The target is a heme-degrading domain-containing protein from Microbacteriaceae.

Target sequence: MFTLDDIDAQLDELQFETFDQEAAYALGTLAAEIVRERELALAVQIVIGDHIVYKAALGGVEEQTTSWLRRKSNVAKREKTASLAVRLREEAAGNELEINDEFAVSGGSFPLIVGGEIIGTITGSGEPDVVDHDVVTSALRSYLAN

Starting minibinder sequence: SLFEEAEKKLKKLKEAVDNGEDAVEVLIHFKKLMKAAIKAGQVSKENRDSPIMRLAKPTLEKAAKVGGVKNVDELIDMFFYLDDYIH

In silico complex, binder last:
């Protein structure tokens, strides 16, 4: 089970010196490989700001499931943390999770951090939210280990 | 056989649970078991009672706890009705 401390450690670890569209393609491709290796139905999206610089729908993920990509990304951008951390925080507080046309408080979106600044997100959707989160953070770790 | 493939997936899930693997690993193994059990005609949206599912029940109870859902039926519902769950 993920804790808020686990996610804080991931945020400290998974940061970039630089990030551009070539990096987004490489990162997205690593995420896609993980989705296939784990035999998941999952869509992956990378945005710089609001600009979609990578998107793939894999494993037979249904179109309505992929609609969550933007809304989970919006949570991570607004809250400046992983969308799973927001879900865990809200549940611990006993709050209803915010799910509407613009935001979906559910795990799977992780901020892209360059020089301490959040410039975008990588988001997965299609599986239970801890599985979505682990795919994108595993992809980040794999990319950064190169 | 398809039944034997489902038994192999159940063994992997049981190992993951017994070894204390985290929720992500357990849910991935659970998904693989469900896919194999469906192929073997051992589970569907309408029927969850079968030789494989009865054999799996103790393991699925532990997997539900690790996966953060309240019981086995909810764990299976999450697989079949993912759109009704936050994801």
């Amino acid at each position: 089970m993920f804790t808020l401390d686990d996610i804080d450690a991931q945020l400290d670890e998974l940061q970039f010196e630089t990030f551009d569209q070539e990096a987004a393609y490489a990162l997205g491709t690593l995420a896609a490989e993980i989705v296939r290796e784990r035999e998941l139905a999952l869509a992956v999206q990378i945005v710089i700001g609001d600009h979609i610089v990578y998107k793939a729908a894999l494993g037979g993920v249904e179109e309505q499931t992929t609609s969550w990509l933007r809304r989970k990304s919006n949570v991570a951008k607004r809250e400046k943390t992983a969308s799973l951390a927001v879900r865990l925080r809200e549940e611990a507080a006993g709050n209803e999770l915010e799910i509407n046309d613009e935001f979906a408080v559910s795990g799977g979106s992780f901020p892209l951090i360059v020089g301490g600044e959040i410039i975008g997100t990588i988001t997965g959707s299609g599986e239970p939210d801890v599985v979505d989160h682990d795919v994108v953070t595993s992809a980040l770790r794999s990319y950064l280990a190169n | 056989s398809l039944f034997e493939e489902a038994e192999k997936k159940l063994k992997k899930l049981k190992e993951a649970v017994d070894n204390g693997e985290d929720a992500v690993e357990v849910l991935i193994h659970f998904k693989k078991l469900m896919k194999a059990a469906i192929k073997a005609g051992q589970v569907s949206k309408e029927n969850r009672d079968s030789p494989i599912m009865r054999l799996a029940k103790p393991t699925l109870e532990k997997a539900a706890k690790v996966g953060g859902v309240k019981n086995v039926d909810e764990l299976i519902d999450m697989f079949f009705y993912l759109d009704d769950y936050i994801h």

All structures and binding effects described here are predicted by computation, and none has been measured at the bench.

## Step 1: D83→Y

With D83→Y in the binder's fourth helix, the modelled interaction gets much weaker. The aspartate hydrogen-bonds to target Q64, although it lies near the like charge of target E62. Tyrosine removes that repulsion, yet the binder can no longer be placed reliably, which suggests that a small polar side chain matters more here. The starting design remains the baseline.

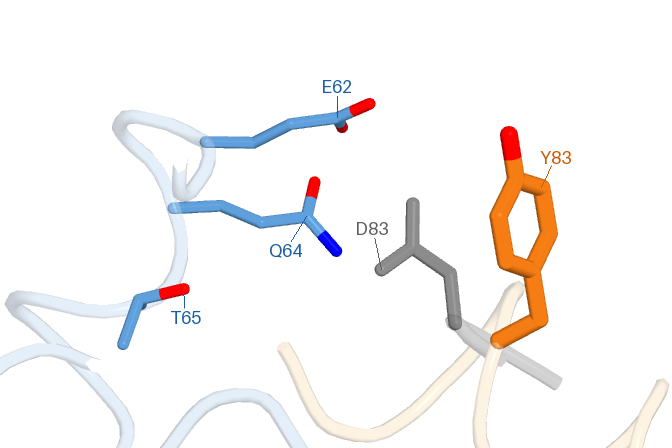
Binder D83→Y, with the old side chain in gray, the new one in orange, and target E62, Q64 and T65 in blue. The close-ups each come from a single predicted structure, whose polar contacts are dashed; some don't hold up in repeat predictions, and the text doesn't count them.

## Step 2: L82→E

The neighbouring substitution L82→E greatly weakens the modelled interaction and is dropped. The binder's leucine rests against G126 and E127 in a target loop, whereas the glutamate variant has no dependable bound arrangement. A negative charge so close to target E127 is a plausible cause.

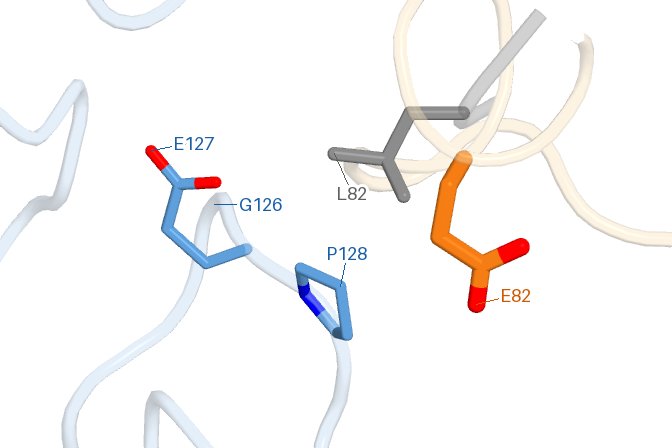
Binder L82→E beside target G126, E127 and P128.

## Step 3: G67→V

G67→V, in the binder's third helix, makes the modelled interaction much stronger. Glycine has no lasting contact with the target, and valine only grazes target M1, while binder L82 gains a contact with target P128. These small changes hardly explain so large an effect; valine may stiffen the helix or fill space within the binder. V67 joins the baseline.

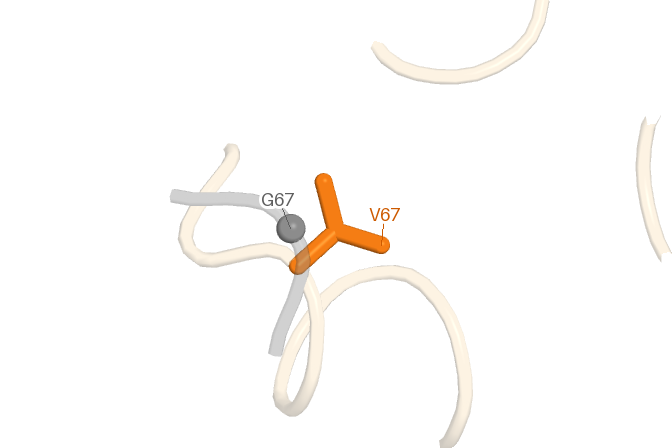
Binder G67→V, with no target residue near enough to be drawn.

## Step 4: L27→F

The modelled interaction gets weaker with L27→F in the binder's second helix. Both side chains lie against target P128 and V131. Elsewhere, binder K32 reaches target R38, binder K35 forms a salt bridge with target E39, and binder I86 trades target L97 for W68. These changes give no clear reason for the loss, and the baseline is unchanged.

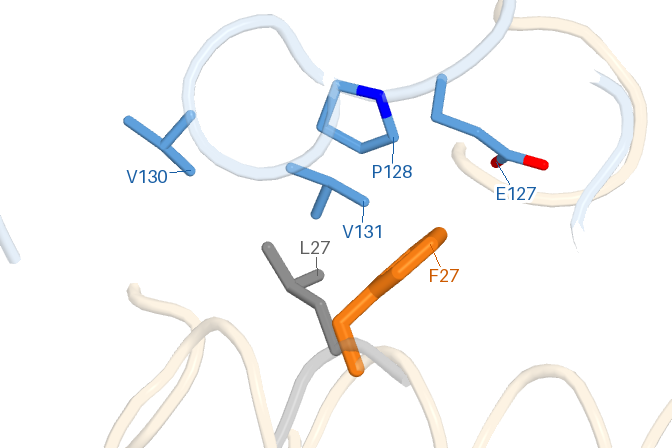
Binder L27→F near target E127, P128, V130 and V131.

## Step 5: I86→Y

In the binder's C-terminal loop, I86→Y strengthens the modelled interaction. Tyrosine keeps the contacts with target R87, L97 and D129, including a hydrogen bond between its backbone and that of D129. It leaves target S106 but hydrogen-bonds to target E91, which isoleucine's side chain cannot do. That bond may outweigh one lost between binder K35 and the backbone of target E39. Y86 is carried forward.

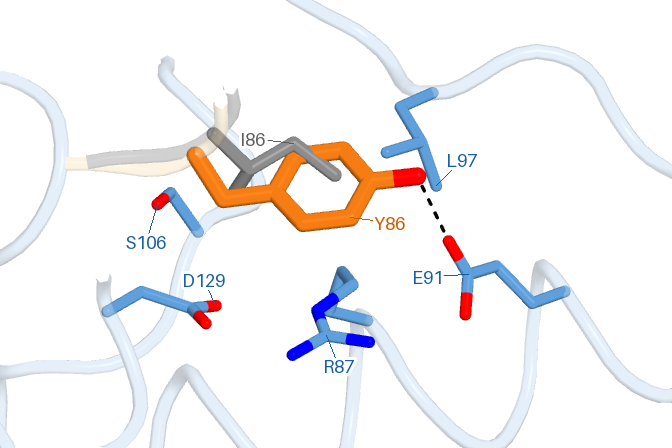
Binder I86→Y among target R87, E91, L97, S106 and D129.

## Step 6: K31→H

K31→H, in the binder's second helix, gives a weaker modelled interaction. Lysine touches target L40 and forms a salt bridge with E127, while histidine hydrogen-bonds to E127 and leans on target P128. Binder I28 also loses target R38. In this setting, the lost contacts seem to cost more than the new ones return, so the baseline stands.

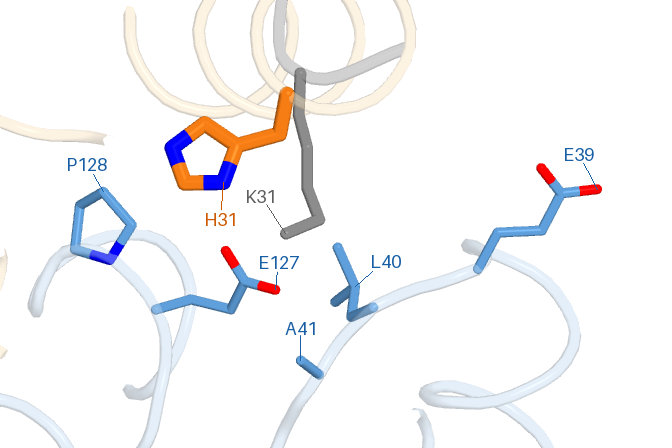
Binder K31→H with target E39, L40, E127 and P128.

## Step 7: L27→F and K31→H

Made together, L27→F and K31→H strengthen the modelled interaction, although each weakens it alone. The binder shifts on the target, and its F27 now touches target M1 and V130 as well as P128 and V131. Binder H31 sits against target P128, without lysine's salt bridge. Binder I28 gains target V131, and binder K32 hydrogen-bonds to the backbone of target R38 and E39, while binder V24 and M78 lose target V130 and P128, respectively.

The two rings apparently support a placement that neither achieves separately, so single substitutions can be a poor guide to neighbours one helical turn apart. Both enter the baseline.

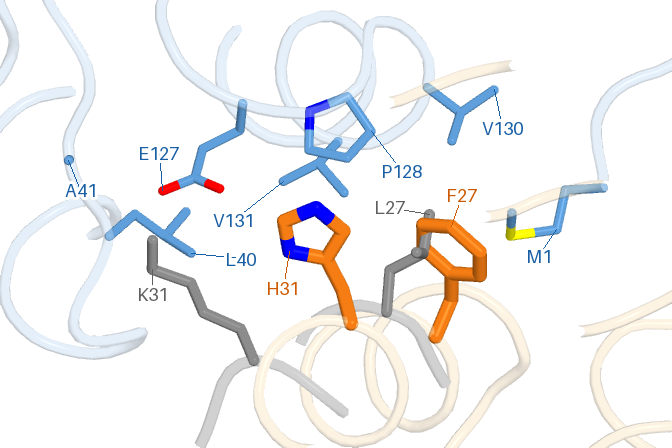
Binder L27→F and K31→H with target M1, L40, E127, P128, V130 and V131.

## Step 8: Y81→N

A weaker modelled interaction follows Y81→N in the binder's fourth helix. Tyrosine lies against target E91 and hydrogen-bonds to it, whereas asparagine makes no persistent target contact. Asparagine can also donate a hydrogen bond, but is probably too short to reach. The baseline keeps Y81.

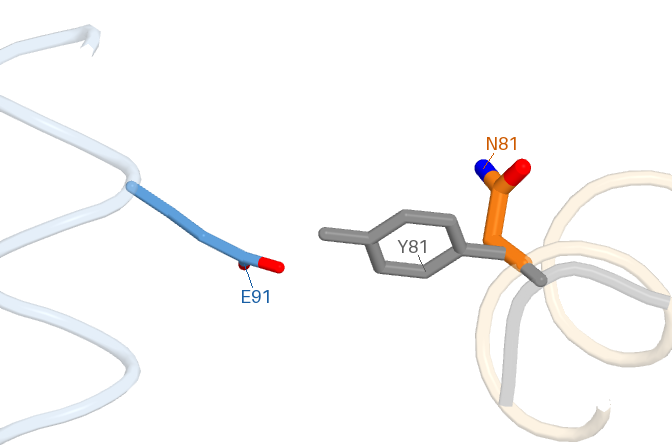
Binder Y81→N next to target E91.

## Step 9: Y86→P

With Y86→P, the modelled interaction gets stronger. In the shifted baseline, binder Y86 only skims target E127, P128 and D129. Proline instead nestles against target W68 and I99, and its backbone hydrogen-bonds to target S106. Next door, binder Y85 gains target I99 and V105, including a hydrogen bond to the V105 backbone.

Proline's restricted backbone may hold the loop in a shape that suits this surface, even though binder L82 loses target P128 and binder H87 loses target W68. P86 becomes part of the baseline.

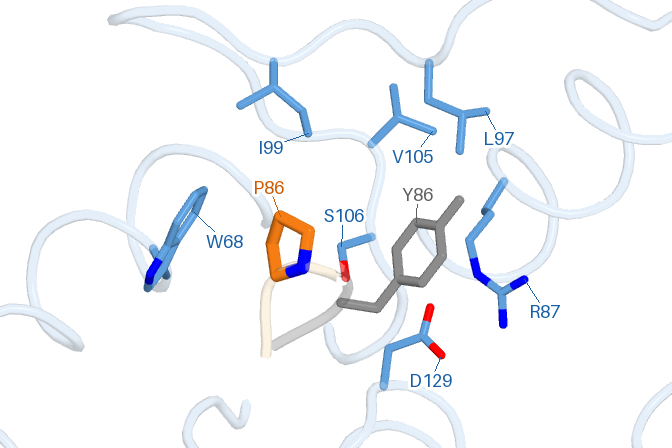
Binder Y86→P among target W68, I99, V105, S106 and D129.

## Step 10: V24→W

V24→W, in the binder's second helix, leaves the modelled interaction much weaker. Valine fits against target F2 and D134, but tryptophan yields no trustworthy complex. Its large ring system probably cannot fit where the helix approaches the target, and V24 stays.

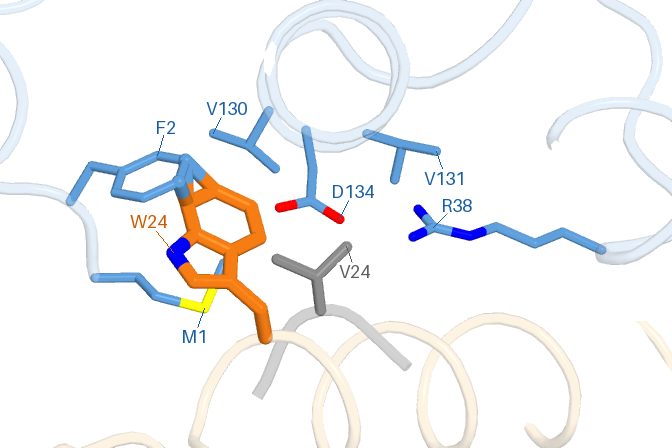
Binder V24→W near target M1, F2, V130, V131 and D134.

## Step 11: L82→V

The modelled interaction weakens sharply with L82→V. The binder's leucine only brushes target R87, P128, D129 and V130, and valine actually makes firmer contact with P128. However, binder Y81 loses its packing against target E91, and binder Y85 loses target I99 and its hydrogen bond to V105. Leucine may help position these tyrosines, and it suits a helix better than β-branched valine. L82 is retained.

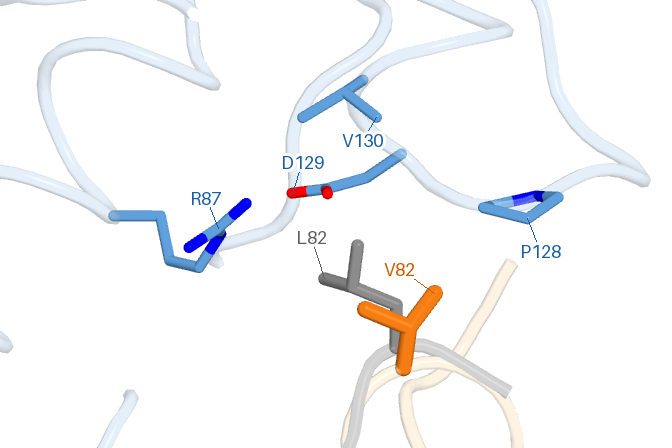
Binder L82→V with target R87, P128, D129 and V130.

## Step 12: A23→Y

A23→Y in the binder's second helix produces a much weaker modelled interaction. Alanine touches target M1, and tyrosine touches both M1 and F2, so the contacts do not explain the loss. The ring may crowd the target's N-terminus or the binder's own fold. Alanine remains in the baseline.

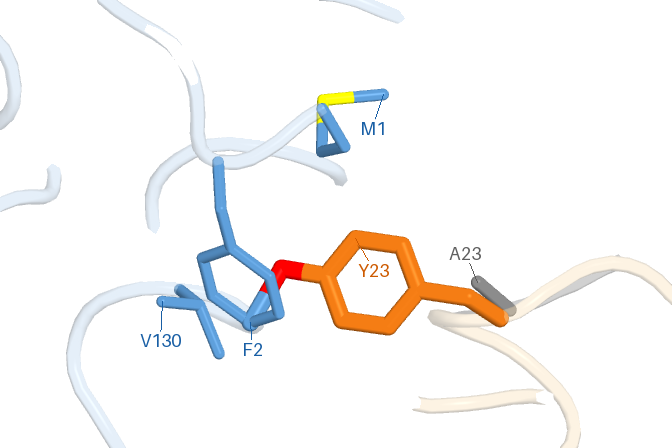
Binder A23→Y beside target M1, F2 and V130.

## Step 13: H87→F

At the binder's C-terminus, H87→F weakens the modelled interaction. Histidine lies along target G126, E127 and P128 and hydrogen-bonds to the G126 backbone. Phenylalanine keeps only the bonds from its own backbone to target K72 and S125, and binder Y85 loses target R87 and V105. Histidine's polar ring probably helps anchor the whole tail, and the baseline keeps it.

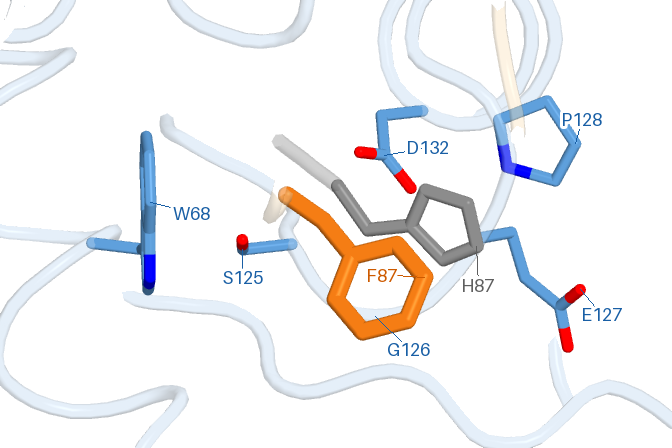
Binder H87→F with target W68, S125, G126, E127 and P128.

## Step 14: K32→F and H87→L

Pairing K32→F with H87→L makes the modelled interaction weaker. Binder F32 only grazes target R38, E39 and L40, giving up lysine's hydrogen bonds to the target backbone. Binder L87 keeps a backbone bond to target K72 and touches S106, but loses the bonds to S125 and G126. Binder P86 also loses its bond to target S106. Both substitutions remove polar contacts, so neither can be singled out, and neither is kept.

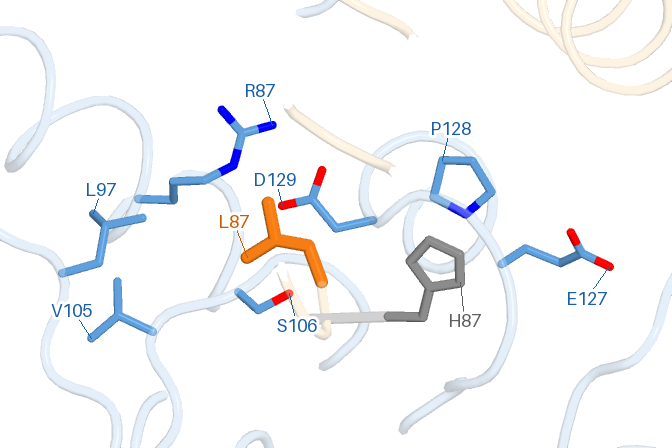
Binder H87→L near target V105, S106, E127 and P128.

## Step 15: Y81→D

The modelled interaction gets weaker under Y81→D. Like asparagine, aspartate has no lasting target contact and forfeits the hydrogen bond to target E91. Binder Y85 also loses its packing against target I99 and V105. Repulsion from E91 could contribute, but insufficient reach would account for both short side chains. The baseline is unchanged.

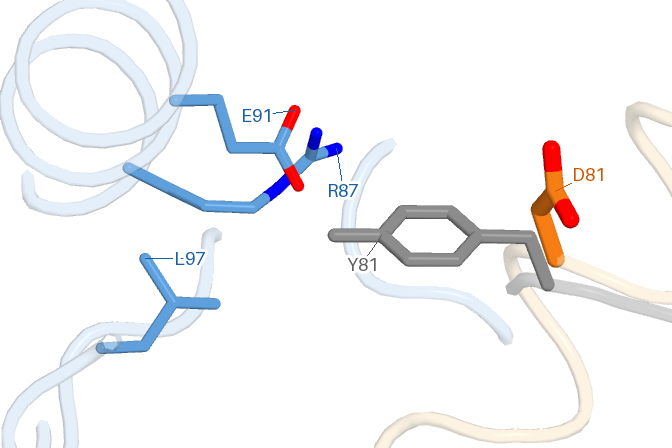
Binder Y81→D with target R87, E91 and L97.

## Step 16: M78→G

M78→G in the binder's fourth helix greatly weakens the modelled interaction and is set aside. Methionine makes only marginal contact with target M1, and glycine makes none that lasts. The losses spread further: binder V67, Y85 and P86 stop packing against target M1, V105 and I99, respectively. This suggests that methionine supports the binder's shape, which flexible glycine may loosen.

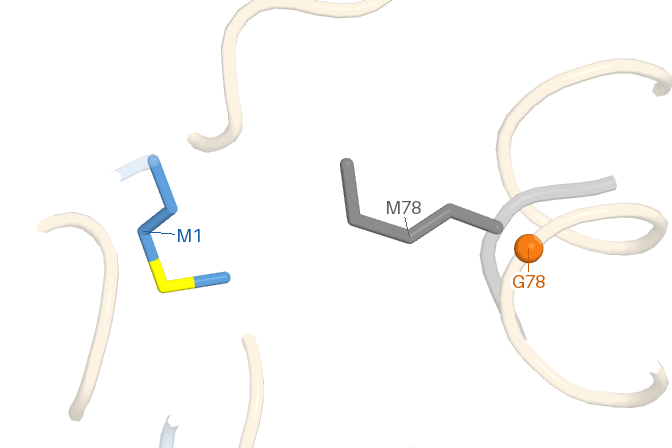
Binder M78→G near target M1.

## Step 17: V24→W and K32→R

Combining V24→W with K32→R gives a much weaker modelled interaction. In the baseline, binder V24 meets target F2 and D134, and binder K32 bonds to the backbone of target R38 and E39. The variant has no reliable placement from which to read contacts. Tryptophan alone does similar damage in step 10, so it is the likely cause, and arginine's own effect is unknown. Both are dropped.

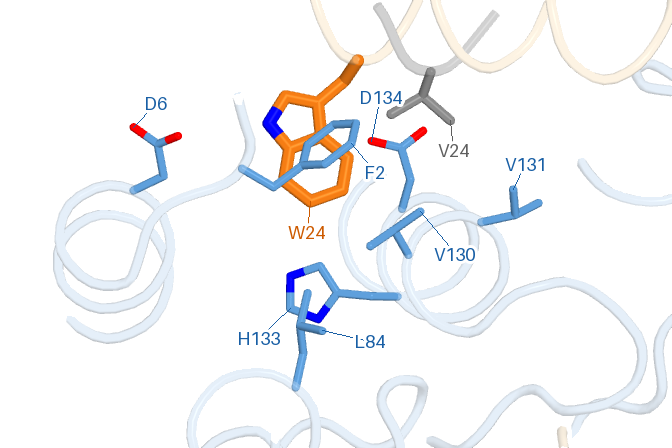
Binder V24→W among target F2, V130, V131, H133 and D134.

## Step 18: F80→W and P86→F

With F80→W and P86→F, the modelled interaction stays about the same. Neither ring at binder position 80, in the fourth helix, makes lasting target contact. Binder F86 lies against target R87, L97, S106 and D129, leaving proline's partners W68 and I99, while binder Y85 loses target R87, L97 and I99. Phenylalanine seems to take over part of its neighbour's surface, though the two substitutions could also offset each other. The baseline keeps F80 and P86.

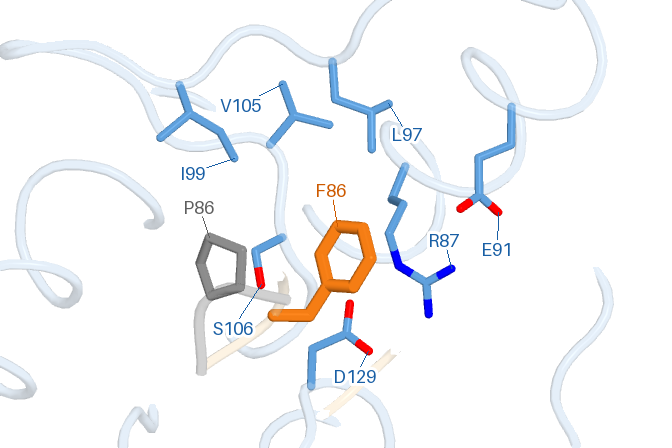
Binder P86→F with target R87, L97, I99, S106 and D129.

## Step 19: F27→K

F27→K makes the modelled interaction much weaker. The binder's phenylalanine covers the nonpolar patch of target M1, P128, V130 and V131, and with lysine no convincing complex emerges. Replacing a broad ring with a charge that is costly to bury is the likely reason. F27 stays.

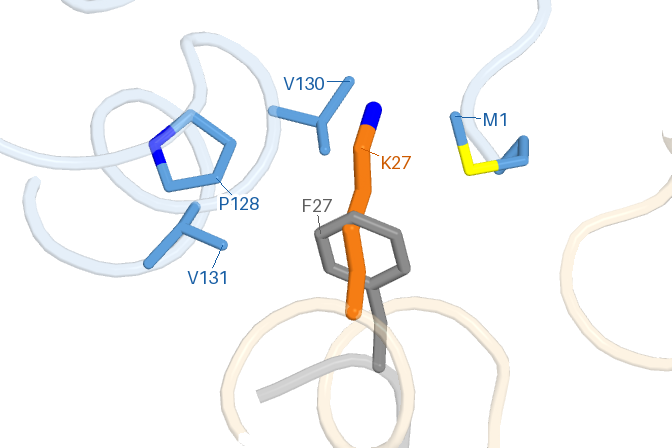
Binder F27→K facing target M1, P128, V130 and V131.

## The best design and what the target favors

The best design is the baseline set in step 9, which differs from the start by L27→F, K31→H, G67→V and I86→P. Its modelled interaction is much stronger than that of the starting design, and its interface is predicted with confidence.

Final sequence: SLFEEAEKKLKKLKEAVDNGEDAVEVFIHFHKLMKAAIKAGQVSKENRDSPIMRLAKPTLEKAAKVVGVKNVDELIDMFFYLDDYPH

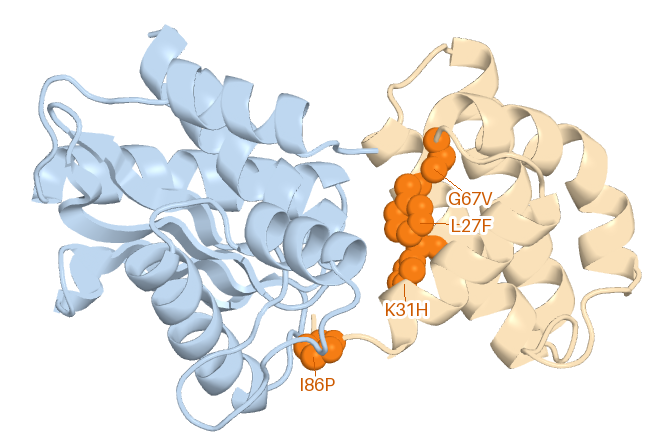
The whole final complex, with the target in pale blue, the binder in pale orange and the side chains that differ from the start as orange spheres.

Along the binder's second helix, the predictions favor F27 over target M1, P128, V130 and V131, paired with H31 against P128. The two are favored together and not singly. Binder positions 23 and 24 do best with small nonpolar side chains near the target's N-terminus. Binder I28 adds nonpolar contact with target L40 and V131, while binder E25 forms a salt bridge with target R38 and binder K32 bonds to the nearby target backbone.

Toward the binder's C-terminus, the predictions favor Y81, which is long enough to hydrogen-bond to target E91, and Y85, which spreads across target R87, L97, I99, V105 and S106. Proline suits binder position 86, though phenylalanine does about as well alongside W80. At binder position 87, histidine's hydrogen-bonding ring is preferred beside target G126. Binder V67, M78 and L82 matter more than their modest target contacts suggest, probably as nonpolar supports for the fold.

The predictions disfavor large aromatic residues at binder positions 23, 24 and 83, lysine at 27, glutamate or valine at 82, short polar residues at 81, glycine at 78 and a purely nonpolar side chain at 87.